Interviewer: A phenylalanine on a strand is the landmark of this site, with an arginine nearby on one side and acidic residues on the other. The target is a glutamine amidotransferase type-2 domain-containing protein from Thermotogae, and the binder is a nanobody. Each chain is numbered sequentially from its first residue.
Target sequence: MQKGMKQLCRIVALKADRDFCMEPYFDFFRTMSERGINSPHGDGYGYVLRNLFEETLYRSEQSVVDAPNNDCTVRSVLLHSRKATGDYRRNLMQVHPFAVSMHGKTYYFVHNGVISRLEAREGVTDSQVYFERIVSMMVGGKNEAFALQSVANDLALKHEYTSLNAIFTDLNRFWVLKLNSDNADTYHDFWYTEHDGILMVSSEEPKKYMSIKEKSRRLDNGELFVF
Starting binder sequence: QVQLVESGGGLVQAGGSLRLACIASGRTDSILQMAWFRQAPGKEREFVAAISWIDDTTYYGESVKGRFTISRDNAKNTVYLQMNRLKPEDTAVYFCAARNSFTKNVDTEETYRFWGQGTQVTVSS

Predicted structure:
């Protein structure tokens, strides 16, 4: 008999119009995952990064706390760590980011939250179904913003959920949705920060974990934001 | 990254009409919402109208509802403001604005990242 399972996540997304070293931001991501709200998020992590020439997708079931620091030179990055309760046999297939290639591009997806009664098939999580529906709408001709907003709104109408917070991206643009069932939720969150020419969305305010002067903006519940 | 250029302003008699246009250029694929604001001399900038780039939903300030219509040309990255039955109190500099977020708080000028230089509309009595 399957025991209840809950997945908790930390997310960082970064983009600049120049090359930058990801090391401080990866360290921020690790520290937030280890010591942040509802920590530790040590049950797997993944990322995708891009410079001008190549993209690298990496996923691991290992703890991000034990990950070596990453000092790659990049232009854009999407990072995700998880904390799983219940059945830990759920594995690398369930570690974000999820990916699909379509229309000559590769798209990546991360989600933080639980969507009740959405899992229709063994081995396919609620987050994967959420992603698949976005992709299906885009195959049907809808653009990224419309697909993300429409699928999320439909899920919110038809299902109980904690959060539909998600980032959908081709690493050139990041479509970010904050949509929590509870307006007072302070865990399922996104903060936007512009620092040193780098555009950043993160689960927690970066100044808690790194030395920056710039003020962060907390996204509003129900906000779709693109960078 | 995104540049906005307004046109169509001018002098018109009360009861007349004008059509403003705003052409967006640059990295326009990040735009989720566009709006018009206006500022009369000595007054704070006022929200006029907005249109969602996602689903074409339109929003209007109370003082212009029923008289002004915002629309867009899907092919040209252009937003229009059709202003009918103009009154002297519509006299202002009209600004086109764009943002890379979509929320129901369409009138919050601080959330609009990109702004045009404005076009003058003067309505004579």
């Amino acid at each position: 008999m399957q025991k209840g399972m809950k997945q908790l996540c930390r997310i960082v997304a970064l983009k600049a119009d120049r090359d930058f070293c990801m090391e401080p931001y990866f360290d921020f991501f690790r520290t937030m995952s280890e010591r942040g709200i509802n920590s530790p998020h040590g049950d797997g992590y993944g990322y995708v990064l891009r410079n001008l020439f190549e993209e690298t997708l990496y996923r691991s079931e290992q703890s991000v706390v034990d990950a070596p620091n990453n000092d790659c030179t990049v232009r854009s990055v999407l990072l995700h760590s998880r904390k799983a309760t219940g059945d830990y046999r759920r594995n690398l297939m369930q570690v974000h980011p999820f990916a699909v290639s379509m229309h000559g591009k590769t798209y990546y997806f991360v989600h933080n939250g639980v969507i009740s009664r959405l899992e229709a098939r063994e081995g396919v999580t609620d987050s994967q179904v959420y992603f698949e529906r976005i992709v299906s709408m885009m195959v049907g001709g809808k653009n990224e913003a419309f697909a993300l907003q429409s699928v999320a709104n439909d899920l919110a109408l038809k299902h109980e959920y904690t959060s539909l917070n998600a980032i959908f991206t081709d690493l050139n643009r990041f479509w970010v949705l904050k949509l929590n069932s509870d307006n007072a939720d302070t865990y399922h969150d996104f903060w936007y920060t512009e620092h040193d020419g780098i555009l950043m969305v993160s689960s927690e305010e970066p100044k808690k974990y790194m030395s920056i002067k710039e003020k962060s903006r907390r996204l509003d519940n129900g906000e779709l934001f693109v960078f | 990254q995104v540049q906005l250029v307004e046109s169509g302003g001018g002098l018109v008699q009360a009861g007349g009409s004008l059509r403003l246009a705003c052409i967006a250029s640059g990295r326009t694929d990040s735009i989720l919402q566009m709006a018009w604001f206006r500022q009369a001399p000595g007054k704070e900038r006022e929200f006029v109208a907005a249109i969602s780039w996602i689903d074409d939903t339109t929003y209007y300030g109370e003082s212009v509802k029923g008289r002004f219509t915002i629309s867009r040309d899907n092919a040209k990255n252009t937003v229009y403001l059709q202003m009918n039955r103009l009154k002297p109190e519509d006299t202002a500099v009209y600004f086109c604005a764009a943002r890379n977020s979509f929320t129901k708080n369409v009138d919050t000028e601080e959330t609009y990242r990109f702004w045009g230089q404005g076009t003058q509309v003067t309505v004579s009595s």
Where does the starting design touch that phenylalanine?

Designer: It is the target's F225, in the strand running E223, L224, F225, V226, F227. The binder's CDR3 lies along this strand: N100 and F102 make backbone hydrogen bonds with V226 and L224. The N100 side chain also touches F225 and hydrogen-bonds to the backbone of V226. S101 sits against E223 and F225, and T103 against E223. From CDR1, L32 covers L224, F225 and V226, while D29 forms a salt bridge with the target's R173. In CDR2, I54 rests on F146 and Q149. At the far end of CDR3, R113 forms a salt bridge with E194. All of this, structures and outcomes alike, is computed from models of the two proteins together; nothing here is measured.

Interviewer: So this is the reference. The first step is S101D, in CDR3, which trades a small polar side chain for a negatively charged one. What happens?

Designer: S101D is predicted to bind worse, so the reference stays. S101 sits against the target's E223 and F225, and the model of the variant gives no dependable placement for D101. A likely reason is charge: aspartate and E223 are both negative and should repel each other.

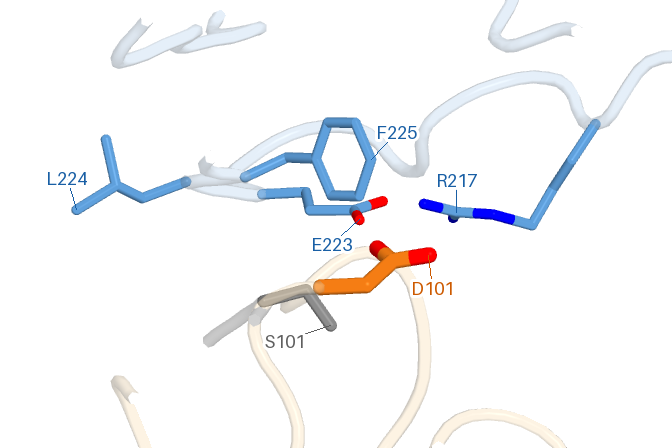
Close-up of S101D laid onto the earlier design's pose, with the old side chain in gray, the new one in orange and target residues R217, E223, L224 and F225 in blue. Each close-up shows one of several predicted models, with close polar atoms joined by dashes; only those that persist from model to model count as bonds in the text.

Interviewer: The next step is S101L, at the same position, with a larger, greasy side chain and no charge.

Designer: Predicted affinity decreases here too, and the serine is kept. The contacts of S101 with E223 and F225 can't be traced to anything reliable in the leucine model. Leucine might seem suited to F225, but it is bulkier than serine and has nothing polar to offer E223, which may be why it loses.

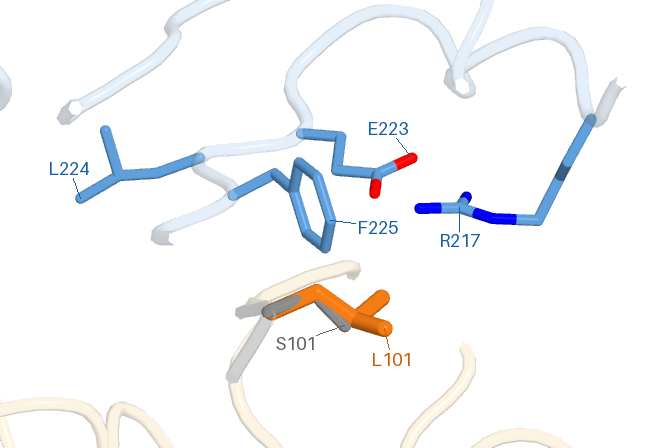
Close-up of S101L with target residues R217, E223, L224 and F225.

Interviewer: Now CDR1. D29L replaces a negative charge with a hydrophobic side chain of similar size.

Designer: This swap is computed to be unfavorable, and the reference is unchanged. D29 is the partner of the target's R173, both touching it and pairing with its charge. Leucine can't form a salt bridge, so the loss of that pairing probably explains the result, though the variant's own pose is uncertain.

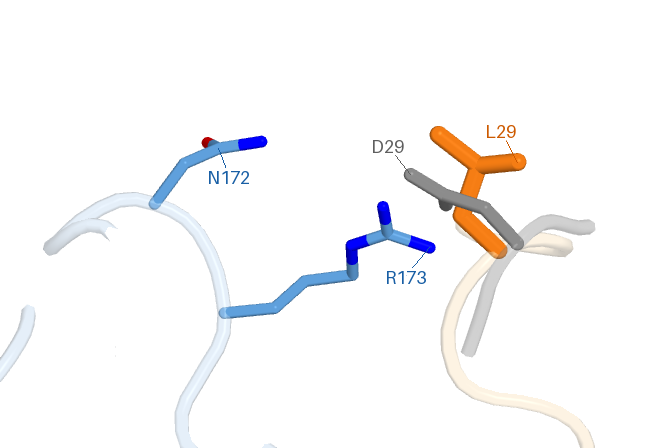
Close-up of D29L with target residues N172 and R173.

Interviewer: The following step has two swaps, I54V in CDR2 and E110S in CDR3. One trims a hydrophobic side chain; the other removes a charge.

Designer: Together they are expected to leave affinity about where it was, so the reference isn't replaced. I54 touches the target's F146 and Q149; V54 touches A145 and F146 instead. Position 110 has no steady contact with the target before or after. Valine is still hydrophobic, which may be why the smaller side chain costs so little.

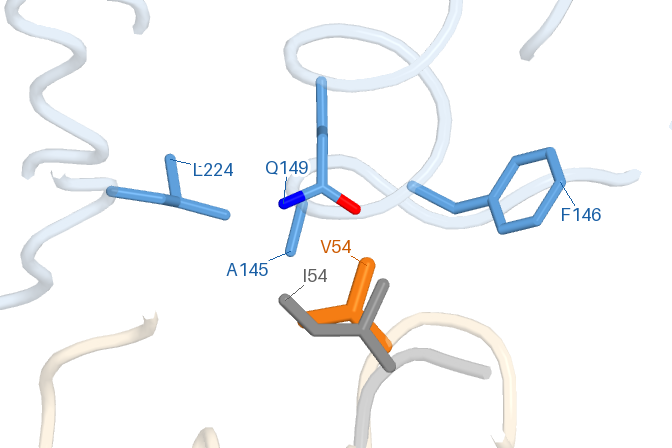
Close-up of I54V with target residues A145, F146, Q149 and L224.

Interviewer: Back to the strand-pairing loop, with N100Y and T103V together. An aromatic ring replaces the asparagine, and the threonine loses its hydroxyl.

Designer: The pair is predicted to bind worse, and neither swap is carried forward. In the reference, N100 touches F225 and bonds to V226 through both backbone and side chain, while T103 rests against E223. The double variant shows no trustworthy arrangement at either position. Tyrosine's bulk and valine's lack of polarity are both possible causes, and this step can't separate them.

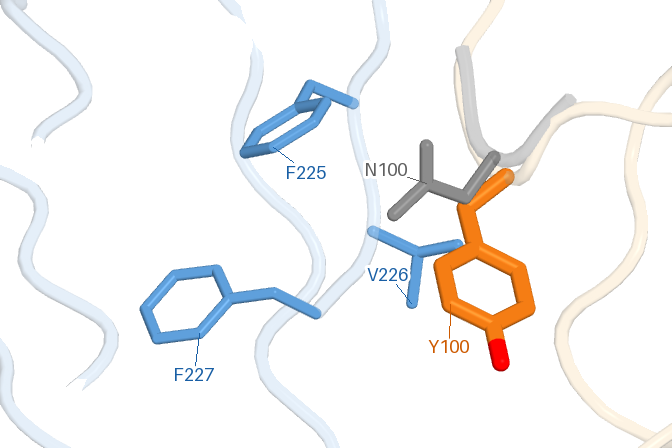
Close-up of N100Y laid onto the earlier design's pose, with target residues F225, V226 and F227.

Interviewer: D29 comes up again, this time as D29Y: a large aromatic side chain with a hydroxyl, but no negative charge.

Designer: D29Y is expected to reduce affinity, so the aspartate stays. As with leucine, the salt bridge to R173 has no replacement, and the model doesn't place the tyrosine with confidence. Two quite different uncharged side chains now fail at this position in the predictions, which fits the idea that R173 calls for a negative partner.

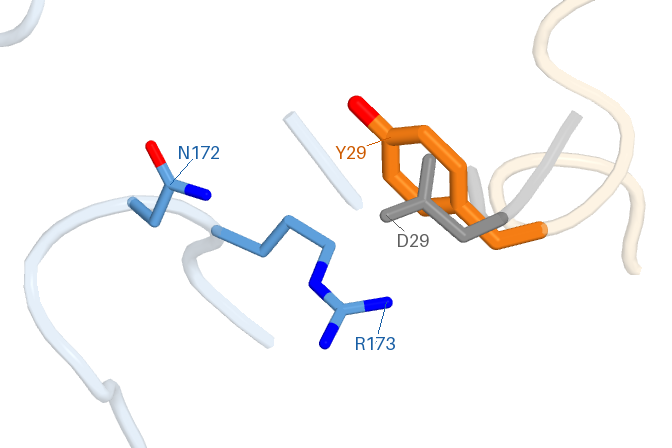
Close-up of D29Y with target residues N172 and R173.

Interviewer: The next step combines L32P in CDR1 with N100D in CDR3, a rigid proline and a new negative charge.

Designer: The combination is computed to be unfavorable, and the reference holds. L32 covers L224, F225 and V226, and N100 bonds to V226 and touches F225; neither replacement has a reliable pose. Proline is smaller than leucine and restricts the backbone, which may disturb CDR1, but the aspartate could equally be at fault.

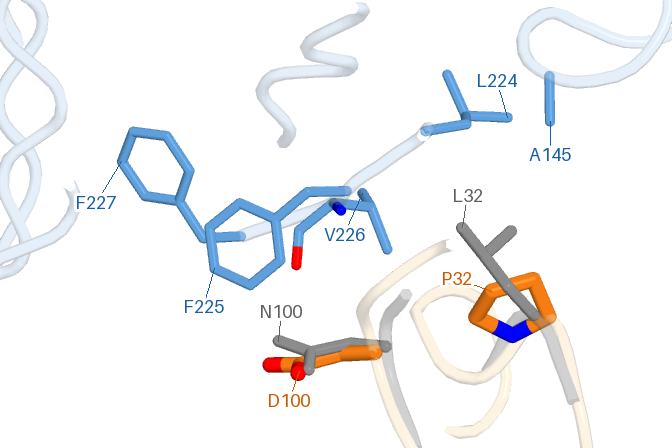
Close-up of L32P and N100D laid onto the earlier design's pose, with target residues A145, L224, F225, V226 and F227.

Interviewer: L32M on its own is a gentler change, one flexible hydrophobic side chain for another.

Designer: Even so, it is predicted to bind worse, and L32 remains. The leucine's contacts with L224, F225 and V226 are clear, but the methionine's are not resolved. The contacts don't explain the loss. Perhaps the shape of the side chain matters here as well as its greasiness.

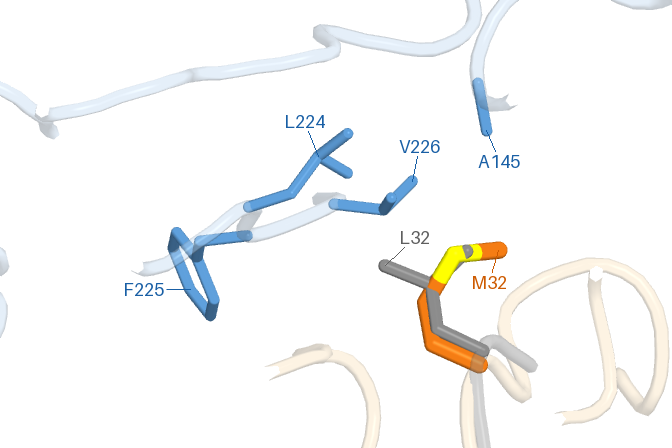
Close-up of L32M with target residues A145, L224, F225 and V226.

Interviewer: Then S30E and S101G together: a negative charge added in CDR1 and a side chain removed in CDR3.

Designer: Predicted affinity decreases, and both serines stay. S30 makes only slight contact with the target's R173 and V226, while S101 sits against E223 and F225. A glutamate near R173 looks sensible on charge alone, but the model gives it no firm position. Glycine has no side chain to meet E223, so it may be the cause, though the step doesn't isolate it.

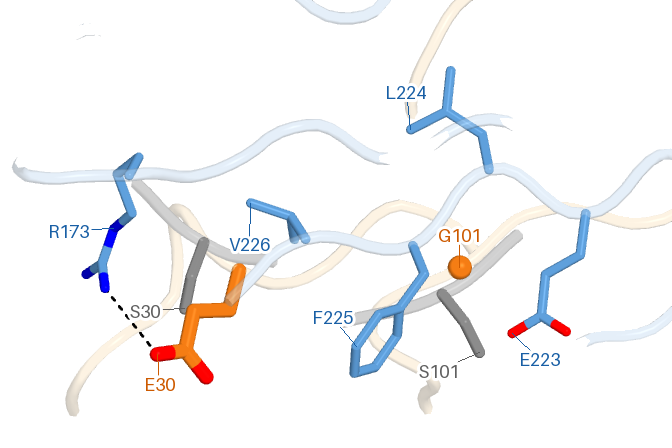
Close-up of S101G and S30E with target residues R173, E223, L224, F225 and V226.

Interviewer: Now N100H, a single swap at the position facing F225. Histidine brings a ring that is still polar.

Designer: N100H is expected to enhance affinity, and it becomes part of the reference. H100 keeps the touch on F225 and the backbone bond with V226, but loses the side-chain bond to the V226 backbone. Nearby, S101 gains a hydrogen bond to E223 and gives up F225, while T103 and N105 each gain one to D220. R27 also no longer sits near the target's K15, a like charge. The gain may come from this better polar match to the acidic residues rather than from the histidine's own contacts.

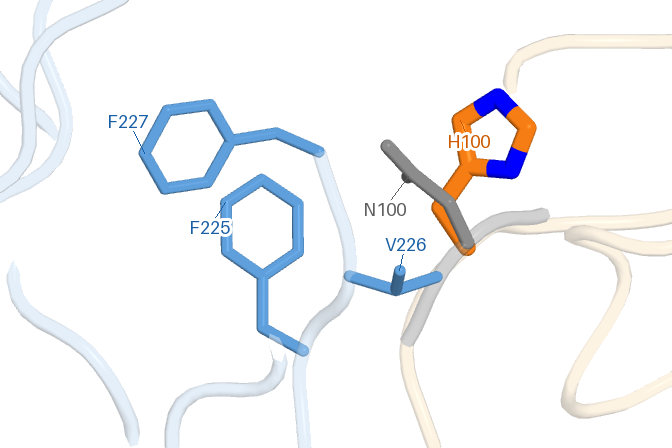
Close-up of N100H with target residues F225, V226 and F227.

Interviewer: With H100 in place, the next step is D29N and L32Y. One removes a charge while keeping the size; the other swaps a compact greasy side chain for an aromatic one.

Designer: This pair is predicted to bind much worse, and the H100 design remains the reference. D29 loses its charge pairing with R173, and L32 its cover over L224, F225 and V226; neither new side chain is placed reliably. Asparagine is neutral, so a lost salt bridge is a fair suspicion, but tyrosine's bulk may contribute, and the shares can't be told apart.

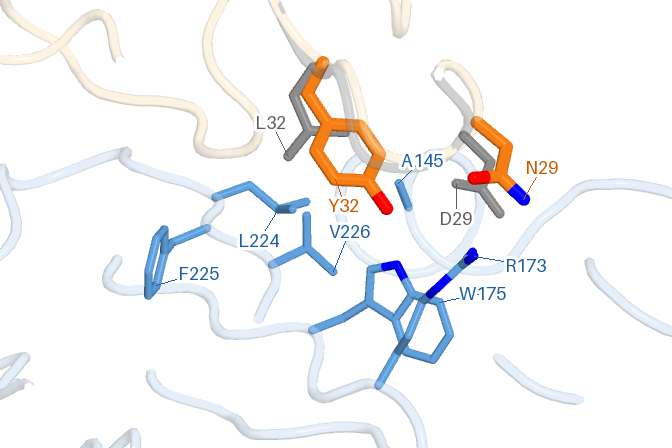
Close-up of L32Y and D29N laid onto the earlier design's pose, with target residues A145, R173, W175, L224, F225 and V226.

Interviewer: S30M is next, putting a long hydrophobic side chain in CDR1 where the serine has little contact.

Designer: S30M is computed to be favorable, and it is carried forward. The serine has only a slight touch on R173 and V226, whereas M30 lies against R173, V226 and F227. D29 gives up some side contact with R173 but keeps its salt bridge. Methionine's greater length and hydrophobic character probably let it cover surface that serine leaves open.

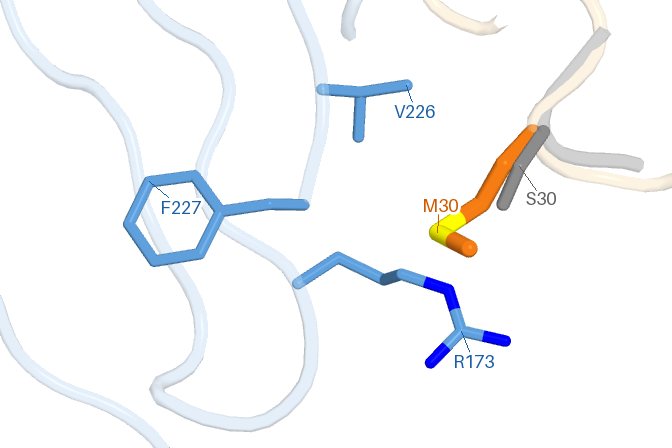
Close-up of S30M with target residues R173, V226 and F227.

Interviewer: The reference now has M30 and H100. I54V returns, this time alongside R27K, which keeps the positive charge in CDR1.

Designer: Together the swaps are predicted to bind better, and both join the reference. I54 touches A145, F146 and Q149; V54 keeps the first two and exchanges Q149 for L224. Position 27 has no steady contact either way. Valine's hydrophobic match to L224 may help, but I54V makes little difference in its earlier pairing, so neither swap can claim the gain alone.

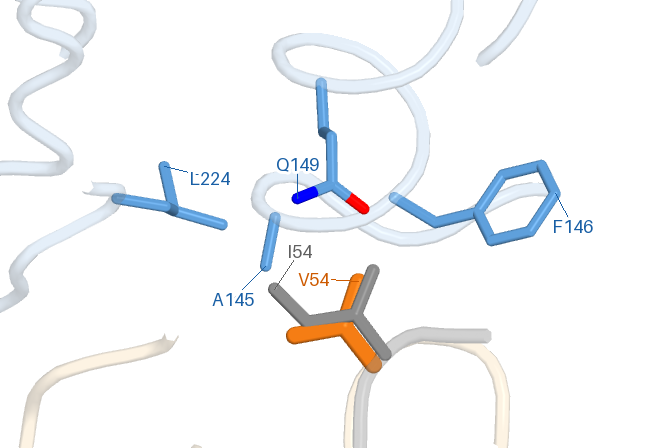
Close-up of I54V with target residues A145, F146, Q149 and L224.

Interviewer: F102T is next, in the stretch of CDR3 that pairs with the strand. A large aromatic becomes a small polar side chain.

Designer: F102T is expected to reduce affinity, so F102 stays. The backbone bond with L224 survives, and the threonine side chain even adds a bond to that residue's backbone. But the contact with Q149 goes, M30 lets go of V226 and F227, and N105 loses its bond to D220. The new hydrogen bond seems too little to make up for the lost bulk of the phenylalanine.

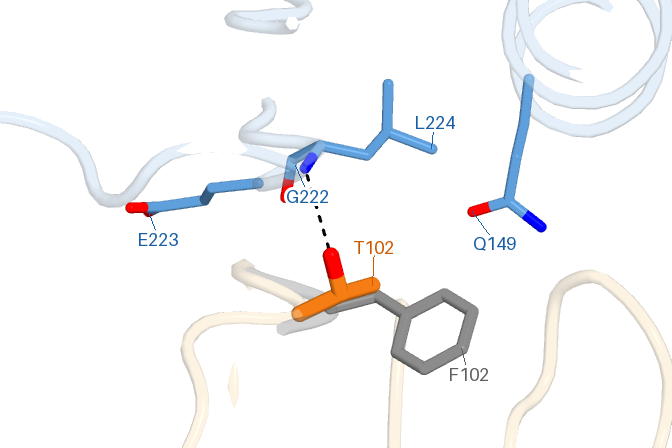
Close-up of F102T with target residues Q149, G222, E223 and L224.

Interviewer: F102T is then tried with K104N, which also removes a positive charge from CDR3.

Designer: This version is also computed to be unfavorable, and the reference is unchanged. T102 again bonds to L224 and again misses Q149. K104 has no steady contact, and N104 makes only a faint one with the target's D220. T111 also loses its touch on R217. The smaller side chain at 102 remains the likeliest problem, since it loses without K104N as well.

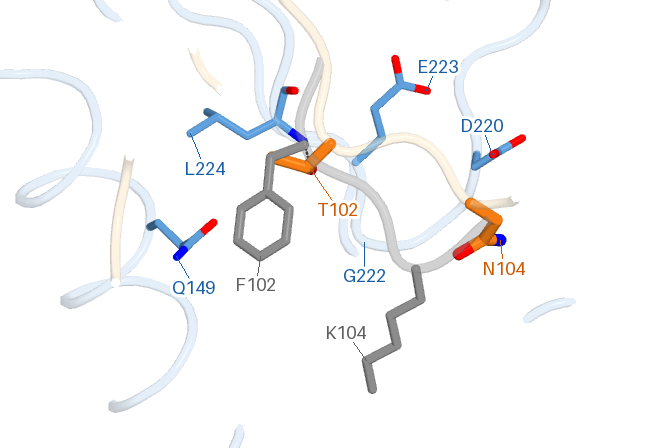
Close-up of F102T and K104N with target residues Q149, D220, G222, E223 and L224.

Interviewer: R113H comes next, at the far end of CDR3, from a long, fully charged side chain to a shorter one that is mostly neutral at neutral pH.

Designer: The predicted loss is large, and R113 stays. The arginine's salt bridge with the target's E194 disappears, and H113 finds no steady contact in its place. T103 and N105 also lose their bonds to D220. The simplest reading is that histidine is too short or too weakly charged to serve E194.

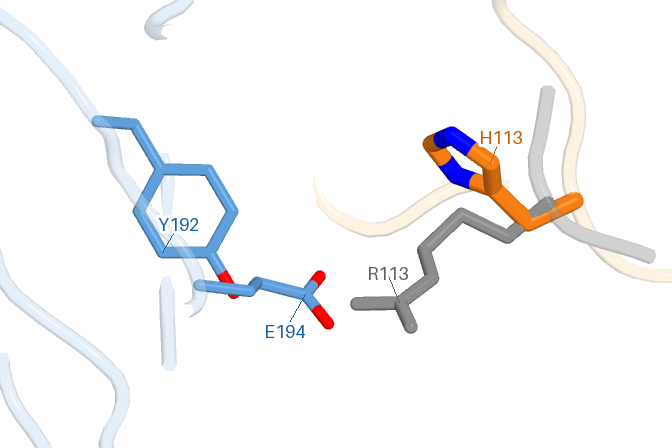
Close-up of R113H with target residues Y192 and E194.

Interviewer: The last step is H100W with S101Y, two large aromatic side chains side by side in CDR3.

Designer: Predicted affinity drops sharply, and the reference stands. H100 has its backbone bond with V226, and S101 bonds to E223 and rests against it; the variant offers no credible pose for either replacement. Two bulky rings may crowd this stretch, though the step doesn't show which does the harm.

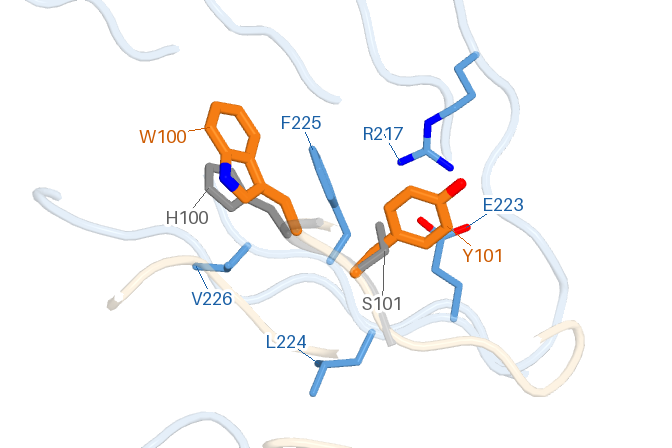
Close-up of S101Y and H100W with target residues R217, E223, L224, F225 and V226.

Interviewer: Which design is left standing, and how does it compare with the start?

Designer: The one carrying R27K, S30M, I54V and N100H. It is predicted to bind far better than the starting design, and its modelled interface is a confident one.
Final binder sequence: QVQLVESGGGLVQAGGSLRLACIASGKTDMILQMAWFRQAPGKEREFVAAISWVDDTTYYGESVKGRFTISRDNAKNTVYLQMNRLKPEDTAVYFCAARHSFTKNVDTEETYRFWGQGTQVTVSS

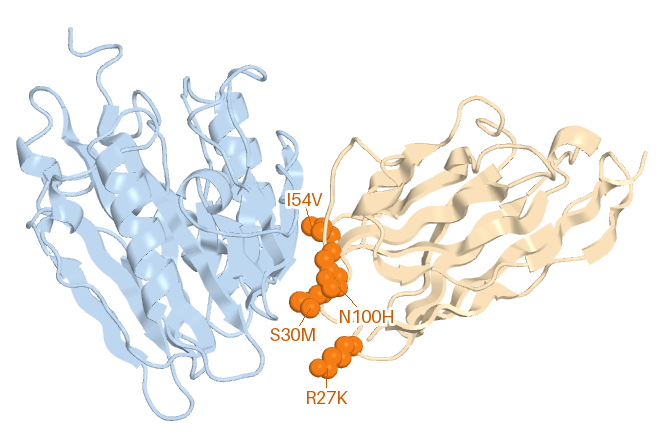
The whole final complex, with the target in pale blue, the binder in pale orange and the swapped side chains K27, M30, V54 and H100 as orange spheres.

Interviewer: What does this target want from a binder, then?

Designer: The predictions favor a CDR3 that pairs its backbone with the target's L224 and V226, with side chains chosen for what lies on either side. Charge matters at both ends. Position 29 favors aspartate for R173, since leucine and tyrosine each lose alone and asparagine loses in company. Position 113 favors arginine for E194, and histidine is a poor stand-in.

Between them, hydrophobic cover helps. Leucine is the best choice seen at 32, where even methionine loses. Methionine at 30 reaches V226 and F227, and phenylalanine at 102 does better than threonine. Valine is acceptable at 54, but its benefit is uncertain because it is only ever tried with a partner. The same doubt covers lysine at 27, which makes no steady contact.

Near E223 and D220, the predictions favor small or polar side chains. Serine suits 101: aspartate and leucine each lose there alone, and glycine and tyrosine lose in combinations. T103 and N105 bond to D220 in the final model, though 105 is never varied and 103 only alongside another swap. At 100, histidine improves on asparagine, while tyrosine, aspartate and tryptophan appear only in losing pairs, so the case against each is suggestive rather than settled.

What to avoid, then, is losing either salt bridge, putting a negative charge beside E223, or trimming F102. A swap that looks sensible on chemistry alone still deserves its own test, preferably one change at a time.